The target is a DUF669 domain-containing protein from Oscillospiraceae.

Target sequence: MRQYSDVKAAPNKAREIIPAGGYVAKVNAAVVETTDYGDRLIIYFDVIEGDYRGFFQKDYSEQNREDKKWRGIYRMYLPKDDGSEKDSWSKRTLGNVIWSFEASNNGYHWDWNESVLKDKLIGVLFRNKEWEYNGQTGWTTECCAVTDIESIRANKYRTPKDKPLSNKTPAGLTDLSNEDDKDLPWVMN

Starting nanobody, numbered sequentially along the chain: QVQLQESGGGLVQAGGSLRLSCAASGRSFSGLSMGWFRQAPGKEREFVTAINPFDDSTNYADSVKGRFTISRDNAKNTAYLQMNSLKPEDTAVYYCAGRRGGYLTSPEYYDYWGQGTQVTVSS

Predicted complex (target, then binder):
Amino acid sequence: MRQYSDVKAAPNKAREIIPAGGYVAKVNAAVVETTDYGDRLIIYFDVIEGDYRGFFQKDYSEQNREDKKWRGIYRMYLPKDDGSEKDSWSKRTLGNVIWSFEASNNGYHWDWNESVLKDKLIGVLFRNKEWEYNGQTGWTTECCAVTDIESIRANKYRTPKDKPLSNKTPAGLTDLSNEDDKDLPWVMN
Amino acid sequence: QVQLQESGGGLVQAGGSLRLSCAASGRSFSGLSMGWFRQAPGKEREFVTAINPFDDSTNYADSVKGRFTISRDNAKNTAYLQMNSLKPEDTAVYYCAGRRGGYLTSPEYYDYWGQGTQVTVSS
């Protein structure tokens, strides 16, 4: 074995996980992405209040990979407007996103332009989610819903229900929870 | 799709300054990493700088650190490259590039490209 003089012995560092619950966040970017499964709204955010303020910037800066991933993220598929059962559910979800932004940002009215969401406030709700990778299992958290910031500040929200591996994605919905994390083990930065 | 157009290239004396602009058309500029690459005659396209959409963190090639500054204006869908203390070895065609997500330093990871603008630094 040749010598790798630039390599130092170091233990693997476990990734810190934000607890399940509600947080006041600020939007860093919002995009609409076209995929093979439909268009999706993606909201990137960081926490701005409480003990986890700046959590996702710290998480991003500490990643030891070249292609770093921003993990303060909420995704939803946009309605296809095709009259399907999935369409009705996705329209209700979008209605909640719209309400959450309008209720959180005085004077803002939703204008169908996701680019104006930068710097807007939103309440973000994290759930515990069970994962499996290379035969190992464990728990992490993910943002699965949004709400208004006043409900977060007043502690008048319910932590979303846990998502164990035994729960199936509801019929007609695509599970987005693992798409950006395929390249990173949950136990490693 | 996103379309990129550079402007602001030209001839400048060594020690001078120049500002390049990259105007984006299309949607979702705010979710893009914006980068600048350059290609001198007979050389491969090389990384100059990039800016991350999530926190505006930046990366600079060693050859331009302290002299060049990347910035962005999401309201105008425009990225900028301020070039100071220019040297003859900065002479190249400068390309604006865009990538969804965090920046990378290799040109193969960028999906959107401008046509390029010539920068010539005379001694």

All structures and binding outcomes here are computational predictions, and none has been measured.

## Round 1: Position 52

The binder's Asn52, in CDR2, hydrogen-bonds to the target's Tyr60. What does editing Asn52 to Phe do?

It is predicted to impair binding severely, and no reliable pose emerges. Phenylalanine cannot make the hydrogen bond, and in these surroundings its ring apparently fails to compensate.

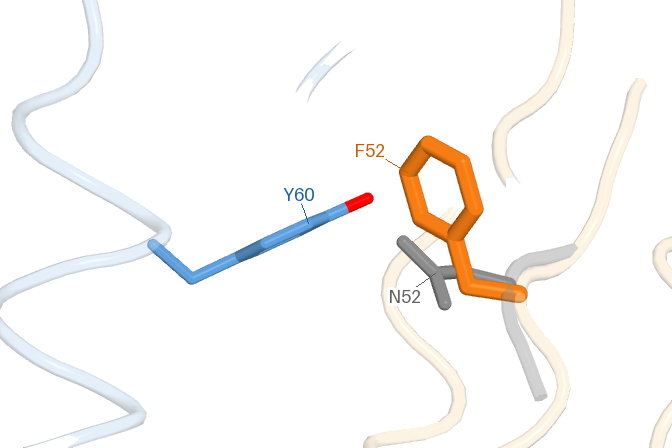
Asn52 to Phe, overlaid on the parent pose near target Tyr60, with the old side chain gray, the new one orange and target residues blue. Dashes in these pictures mark polar contacts in a single prediction; the text follows the consensus of the predictions, so the two can differ.

## Round 2: Positions 30, 55 and 100

In the binder, Ser30 grazes target Ala29, Ala30 and Ser115, Asp55 hydrogen-bonds to and rests against target Gln57, and Arg100 brushes target Glu33. What if we combine Ser30 to Phe, Asp55 to Gly and Arg100 to Thr?

Predicted affinity is far lower, and the binder's placement becomes uncertain. Losing the Gln57 bond may contribute, but the edits cannot be separated.

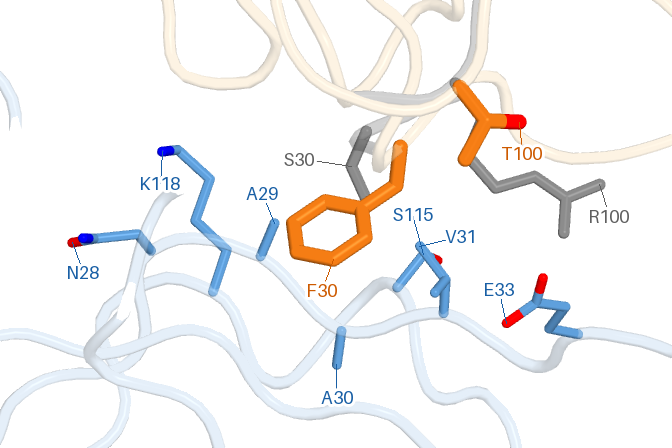
Ser30 to Phe and Arg100 to Thr, with target Ala29, Ala30, Glu33 and Ser115.

## Round 3: Position 104

Leu104, in CDR3, lies against Glu66 and Asp67 in a target loop. How does Leu104 to Ala fare?

The variant is predicted to bind much more weakly and has no dependable pose. Alanine is probably too short to preserve the packing against that loop.

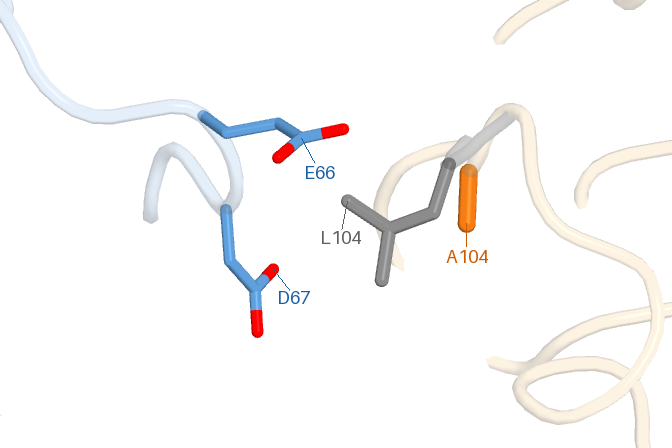
Leu104 to Ala beside target Glu66 and Asp67.

## Round 4: Positions 28, 52 and 55

The binder's Ser28 sits against target Val31, while its Asn52 and Asp55 hydrogen-bond to target Tyr60 and Gln57. What follows from Ser28 to Asn, Asn52 to Gly and Asp55 to Asn?

The design is inferior by the score. It docks differently: Asn28 meets target Trp139, Asn55 hydrogen-bonds to the backbone of target Ile17, and Gly52 has no lasting partner. Changing both CDR2 residues may release the binder from its original site.

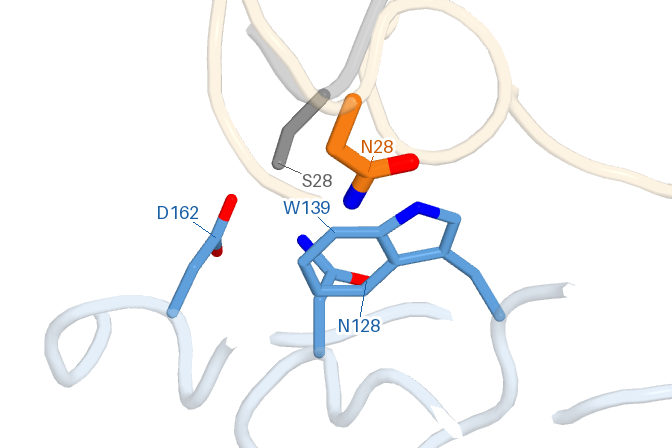
Ser28 to Asn, with target Asn128, Trp139 and Asp162.

## Round 5: Position 105

Thr105, in CDR3, makes no consistent contact with the target. What would you expect from Thr105 to Asp?

By the model, this variant is far less likely to bind, and its pose is unresolved. No lost contact explains this, although the acidic target loop nearby could repel the added negative charge.

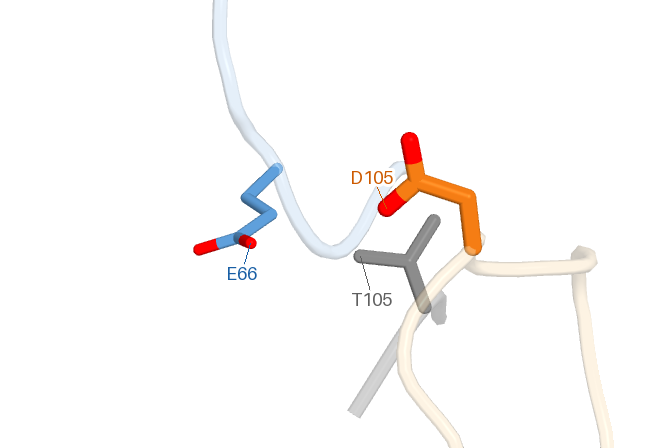
Thr105 to Asp near target Glu66.

## Round 6: Position 103

Tyr103, also in CDR3, likewise lacks a stable target partner. What would you expect from Tyr103 to Leu?

Predicted affinity is higher, and this variant becomes the parent sequence. Leu103 only skims target Tyr60, but binder Asp56 gains a salt bridge to target Lys118, and binder Tyr109 now packs against and hydrogen-bonds to target Glu66. The benefit may be indirect, with a smaller side chain letting the loops settle closer.

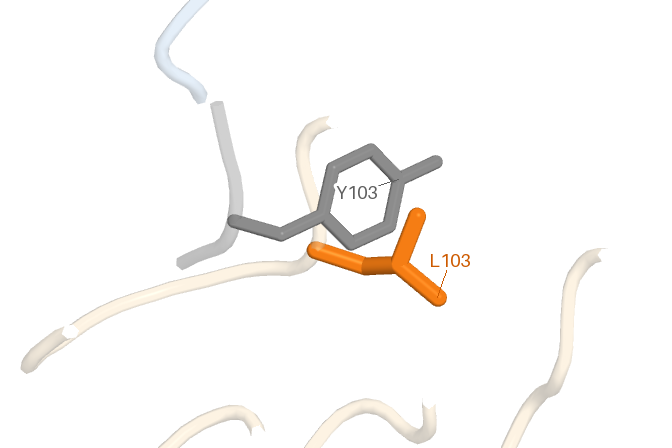
Tyr103 to Leu, with no target residue close enough to draw.

## Round 7: Positions 27, 31 and 54

The binder's Arg27 touches target Val32 and forms a salt bridge with Glu114, while its Gly31 grazes target Ala29 and Val31. Its Phe54 nestles against target Tyr44, Tyr60 and Trp70, with a backbone hydrogen bond to Asn28. How do Arg27 to Phe, Gly31 to Lys and Phe54 to Val fare together?

They are predicted to impair binding greatly, leaving no credible pose. Removing the ring from that aromatic cluster is a plausible cause, though it is not tested alone.

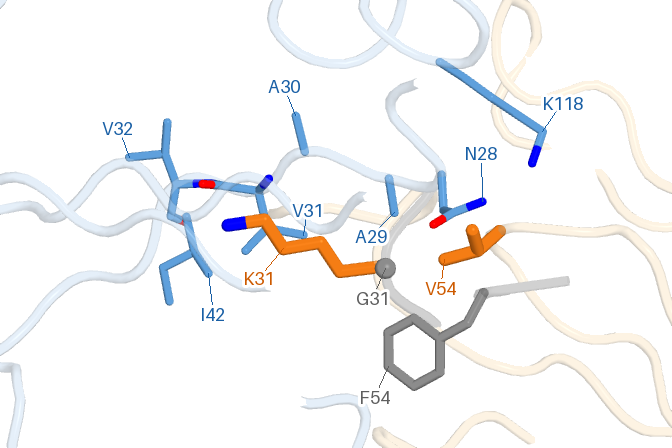
Phe54 to Val and Gly31 to Lys, with target Asn28, Ala29, Val31 and Ile42.

## Round 8: Position 52

The parent sequence now carries Leu103, and its Asn52 still hydrogen-bonds to target Tyr60. What does Asn52 to Phe do in this setting?

Predicted affinity is again far lower, with no trustworthy placement. Leu103 alone apparently does not help the interface accept a bulky ring in place of the polar contact.

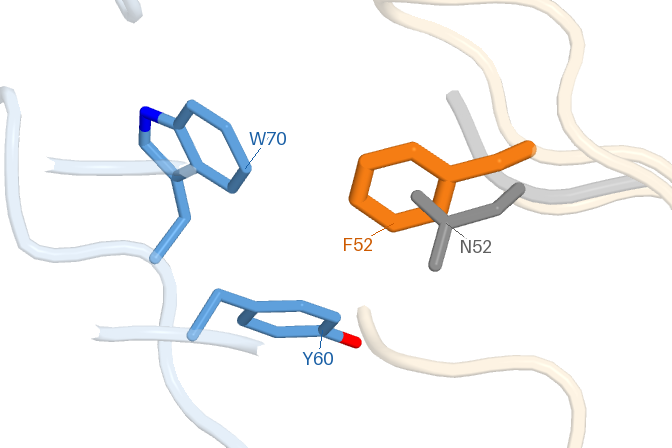
Asn52 to Phe, with target Tyr60 and Trp70.

## Round 9: Positions 53, 99 and 104

The binder's Pro53 lightly touches target Asn28, Ala29 and Lys118. Its Arg99 forms a salt bridge with target Asp67, and its Leu104 rests on target Glu66 and Asp67. What comes of Pro53 to Thr, Arg99 to Tyr and Leu104 to Tyr?

The result is far inferior by the score and cannot be placed reliably. The lost charge pair, crowding by the tyrosines or a looser CDR2 could each contribute.

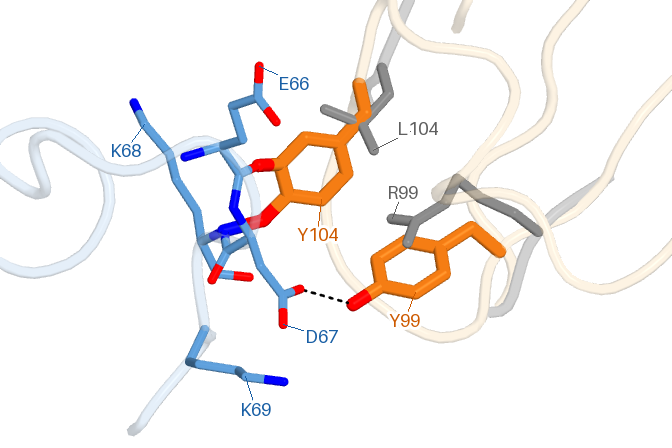
Leu104 to Tyr and Arg99 to Tyr, with target Glu66, Asp67, Lys68 and Lys69.

## Round 10: Position 99

Now take the binder's Arg99, paired with target Asp67, on its own. What does Arg99 to Leu do?

The nanobody is predicted to bind far more weakly, with no convincing pose. Leucine is shorter and uncharged, so this round and the previous one both suggest that the salt bridge matters.

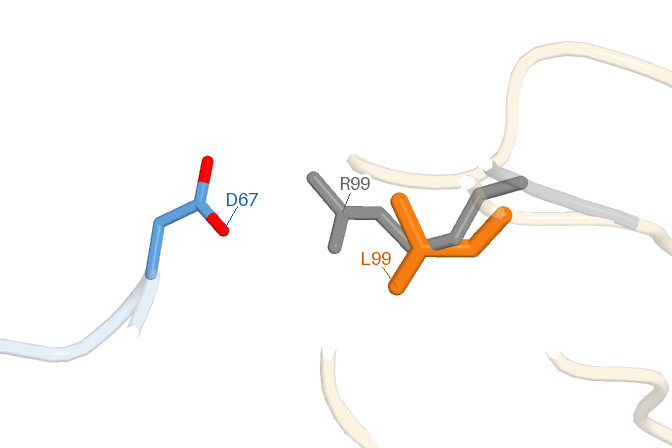
Arg99 to Leu beside target Asp67.

## Round 11: Position 100

Next along CDR3, Arg100 has no persistent target contact in this parent sequence. How does Arg100 to Leu turn out?

Binding is much less likely, by the model, and the pose is uncertain. The contacts do not explain this, though the positive charge may attract an acidic surface from a distance.

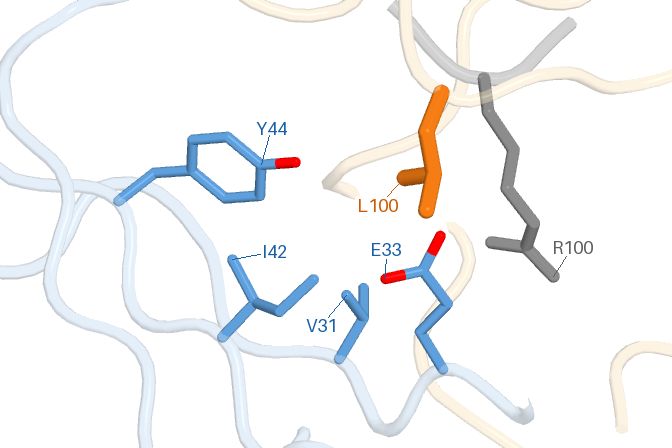
Arg100 to Leu, with target Val31, Glu33, Ile42 and Tyr44.

## Round 12: Positions 31, 52 and 104

The binder's Gly31 skims target Ala29 and Val31, its Asn52 hydrogen-bonds to target Tyr60, and its Leu104 lies against target Glu66 and Asp67. What comes of Gly31 to Phe, Asn52 to Phe and Leu104 to Ile?

Together they are predicted to improve binding, and all three enter the parent sequence. The pose shifts, setting Phe31 against target Val31, Phe52 against target Tyr60 and Trp70, and Ile104 against target Glu66. Binder Phe54 adds packing with target Asn28 and Ala29, and binder Arg100 gains a salt bridge to target Glu33. Meanwhile, binder Arg27 leaves target Val32, and binder Ser28 loses its contacts with target Val31 and Val32.

Phe52 fares badly twice as a single edit, so the shifted pose may be what gives its ring room. No one edit can take the credit.

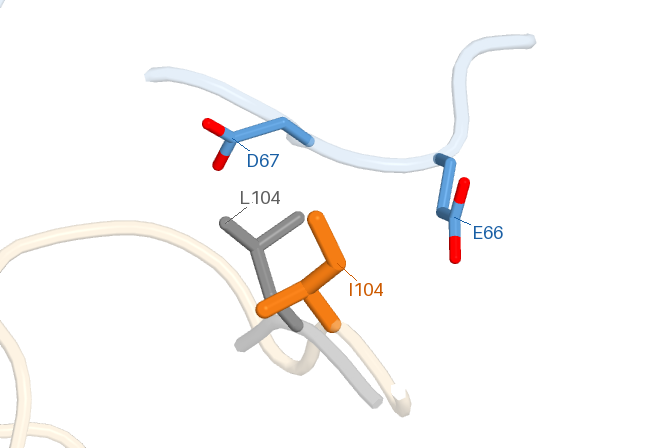
Leu104 to Ile, with target Glu66 and Asp67.

## Round 13: Position 100

The binder's Arg100 now pairs with target Glu33 and leans on target Tyr44. What does Arg100 to Leu do here?

Predicted affinity is much lower, and no clear pose is found. This time the contacts suggest a reason, since leucine cannot keep the salt bridge.

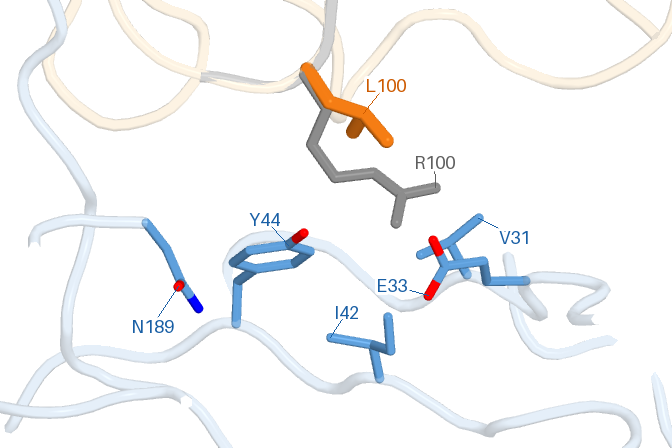
Arg100 to Leu, with target Val31, Glu33, Ile42, Tyr44 and Asn189.

## Round 14: Position 55

Asp55, in CDR2, still packs against and hydrogen-bonds to Gln57 on a target helix. What happens with Asp55 to Gln?

The edit is predicted to impair binding sharply, leaving the placement in doubt. Glutamine can form hydrogen bonds, but it is longer and neutral, so reach or charge probably matters.

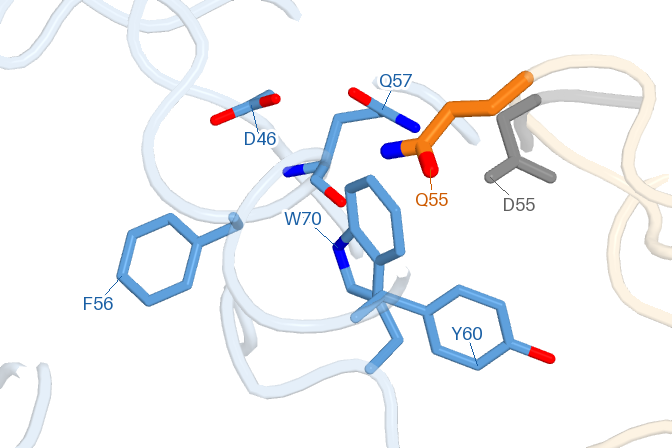
Asp55 to Gln, with target Asp46, Phe56, Gln57, Tyr60 and Trp70.

## Round 15: Position 55

Suppose a shorter polar residue faces target Gln57 instead. How does the binder fare with Asp55 to Ser?

It is far inferior by the score and lacks a reliable pose. With both longer and shorter neutral replacements disfavored, the site seems to prefer aspartate's particular geometry or charge.

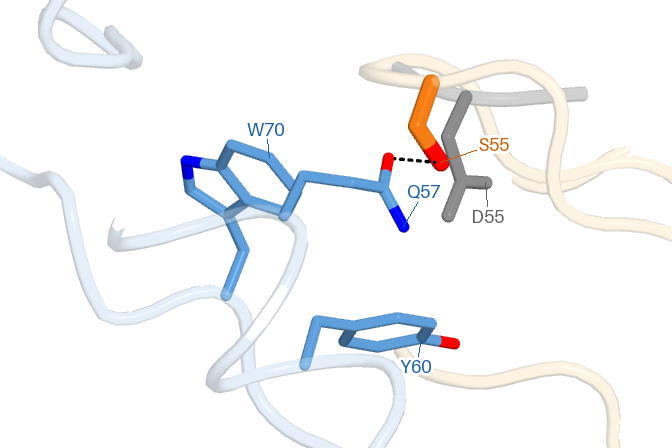
Asp55 to Ser, with target Gln57, Tyr60 and Trp70.

## Round 16: Position 27

Arg27, in CDR1, forms a salt bridge with target Glu114. What would you expect from Arg27 to Gln?

Predicted affinity is essentially unchanged, and the parent sequence keeps Arg27. Gln27 just brushes target Val31 and Val32, while binder Phe31 gains contact with target Tyr44. Either this salt bridge contributes little or the new packing offsets its loss.

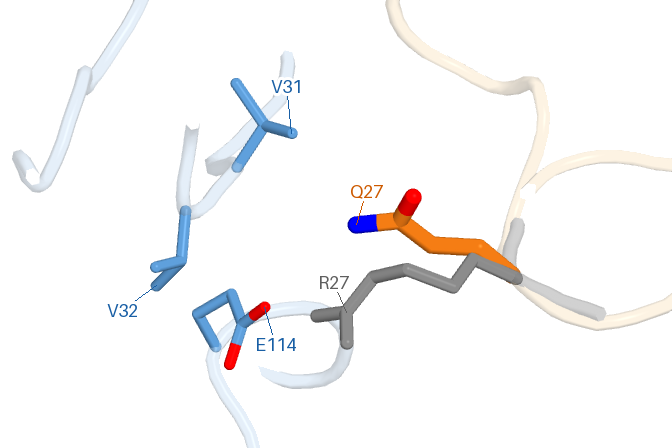
Arg27 to Gln, with target Val31, Val32 and Glu114.

## Round 17: Positions 27, 54 and 100

The binder's Arg27 pairs with target Glu114, its Phe54 fits against target Asn28, Ala29, Tyr44 and Trp70, and its Arg100 engages target Glu33 and Tyr44. What follows from Arg27 to Tyr, Phe54 to Leu and Arg100 to Phe?

The variant is predicted to bind much more weakly, with no settled pose. Since position 27 tolerates glutamine, suspicion falls mainly on the other edits, though none is isolated here.

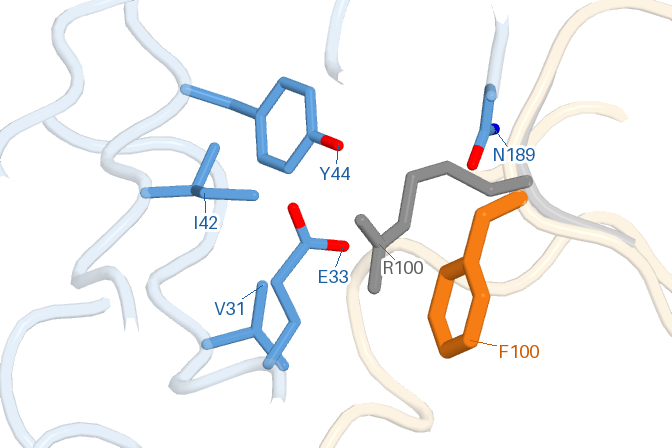
Arg100 to Phe, with target Val31, Glu33, Ile42 and Tyr44.

## Round 18: Position 109

Tyr109, in CDR3, no longer holds a steady contact with the target. What does Tyr109 to Lys do?

The nanobody is predicted to bind more tightly, and the edit is kept. Lys109 has no stable partner either, so contacts do not explain the gain. Its positive charge may complement the acidic target loop around Glu66.

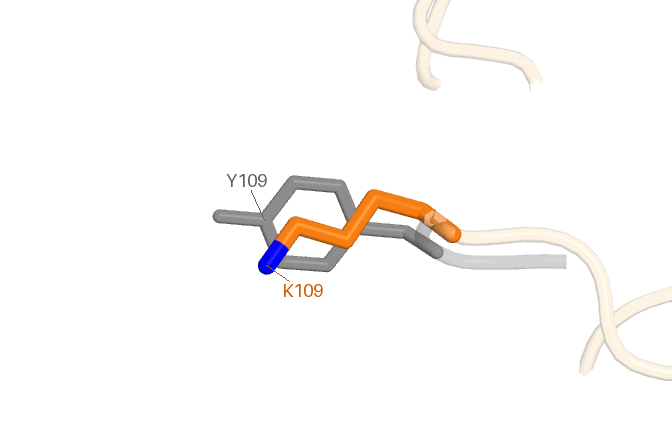
Tyr109 to Lys, with no target residue close enough to draw.

## What the predictions favor

The best design carries Gly31 to Phe, Asn52 to Phe, Tyr103 to Leu, Leu104 to Ile and Tyr109 to Lys. Its predicted affinity is far higher than the starting nanobody's, and its interface is modelled with confidence.

Final sequence: QVQLQESGGGLVQAGGSLRLSCAASGRSFSFLSMGWFRQAPGKEREFVTAIFPFDDSTNYADSVKGRFTISRDNAKNTAYLQMNSLKPEDTAVYYCAGRRGGLITSPEKYDYWGQGTQVTVSS

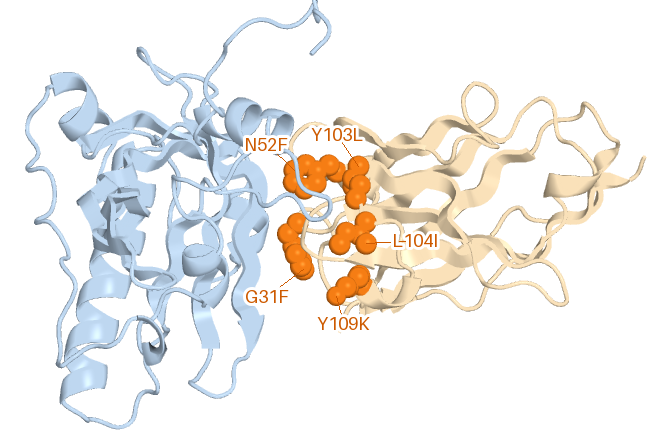
The final complex, with the target pale blue, the binder pale orange and side chains that differ from the start as orange spheres.

So what does this target want from a binder? The predictions favor aromatic packing, with binder Phe54 against target Tyr44 and Trp70, Phe52 against target Tyr60 and Trp70, and Phe31 against target Val31. Beside these, binder position 55 is best left as aspartate, facing target Gln57.

In CDR3, they favor positive charge: Arg99 for target Asp67, Arg100 for target Glu33, and lysine at 109 despite its lack of a direct partner. A branched hydrophobic residue at 104 covers target Glu66 and Asp67, while the backbone of binder Gly102 hydrogen-bonds to target Asp67 and Lys68. Leucine is preferred to tyrosine at 103.

The predictions argue against replacing either CDR3 arginine with a neutral residue, shrinking 104 to alanine, putting aspartate at 105, or introducing Phe52 without its companion edits. Replacing Phe54 also looks risky, though it is tried only in combinations.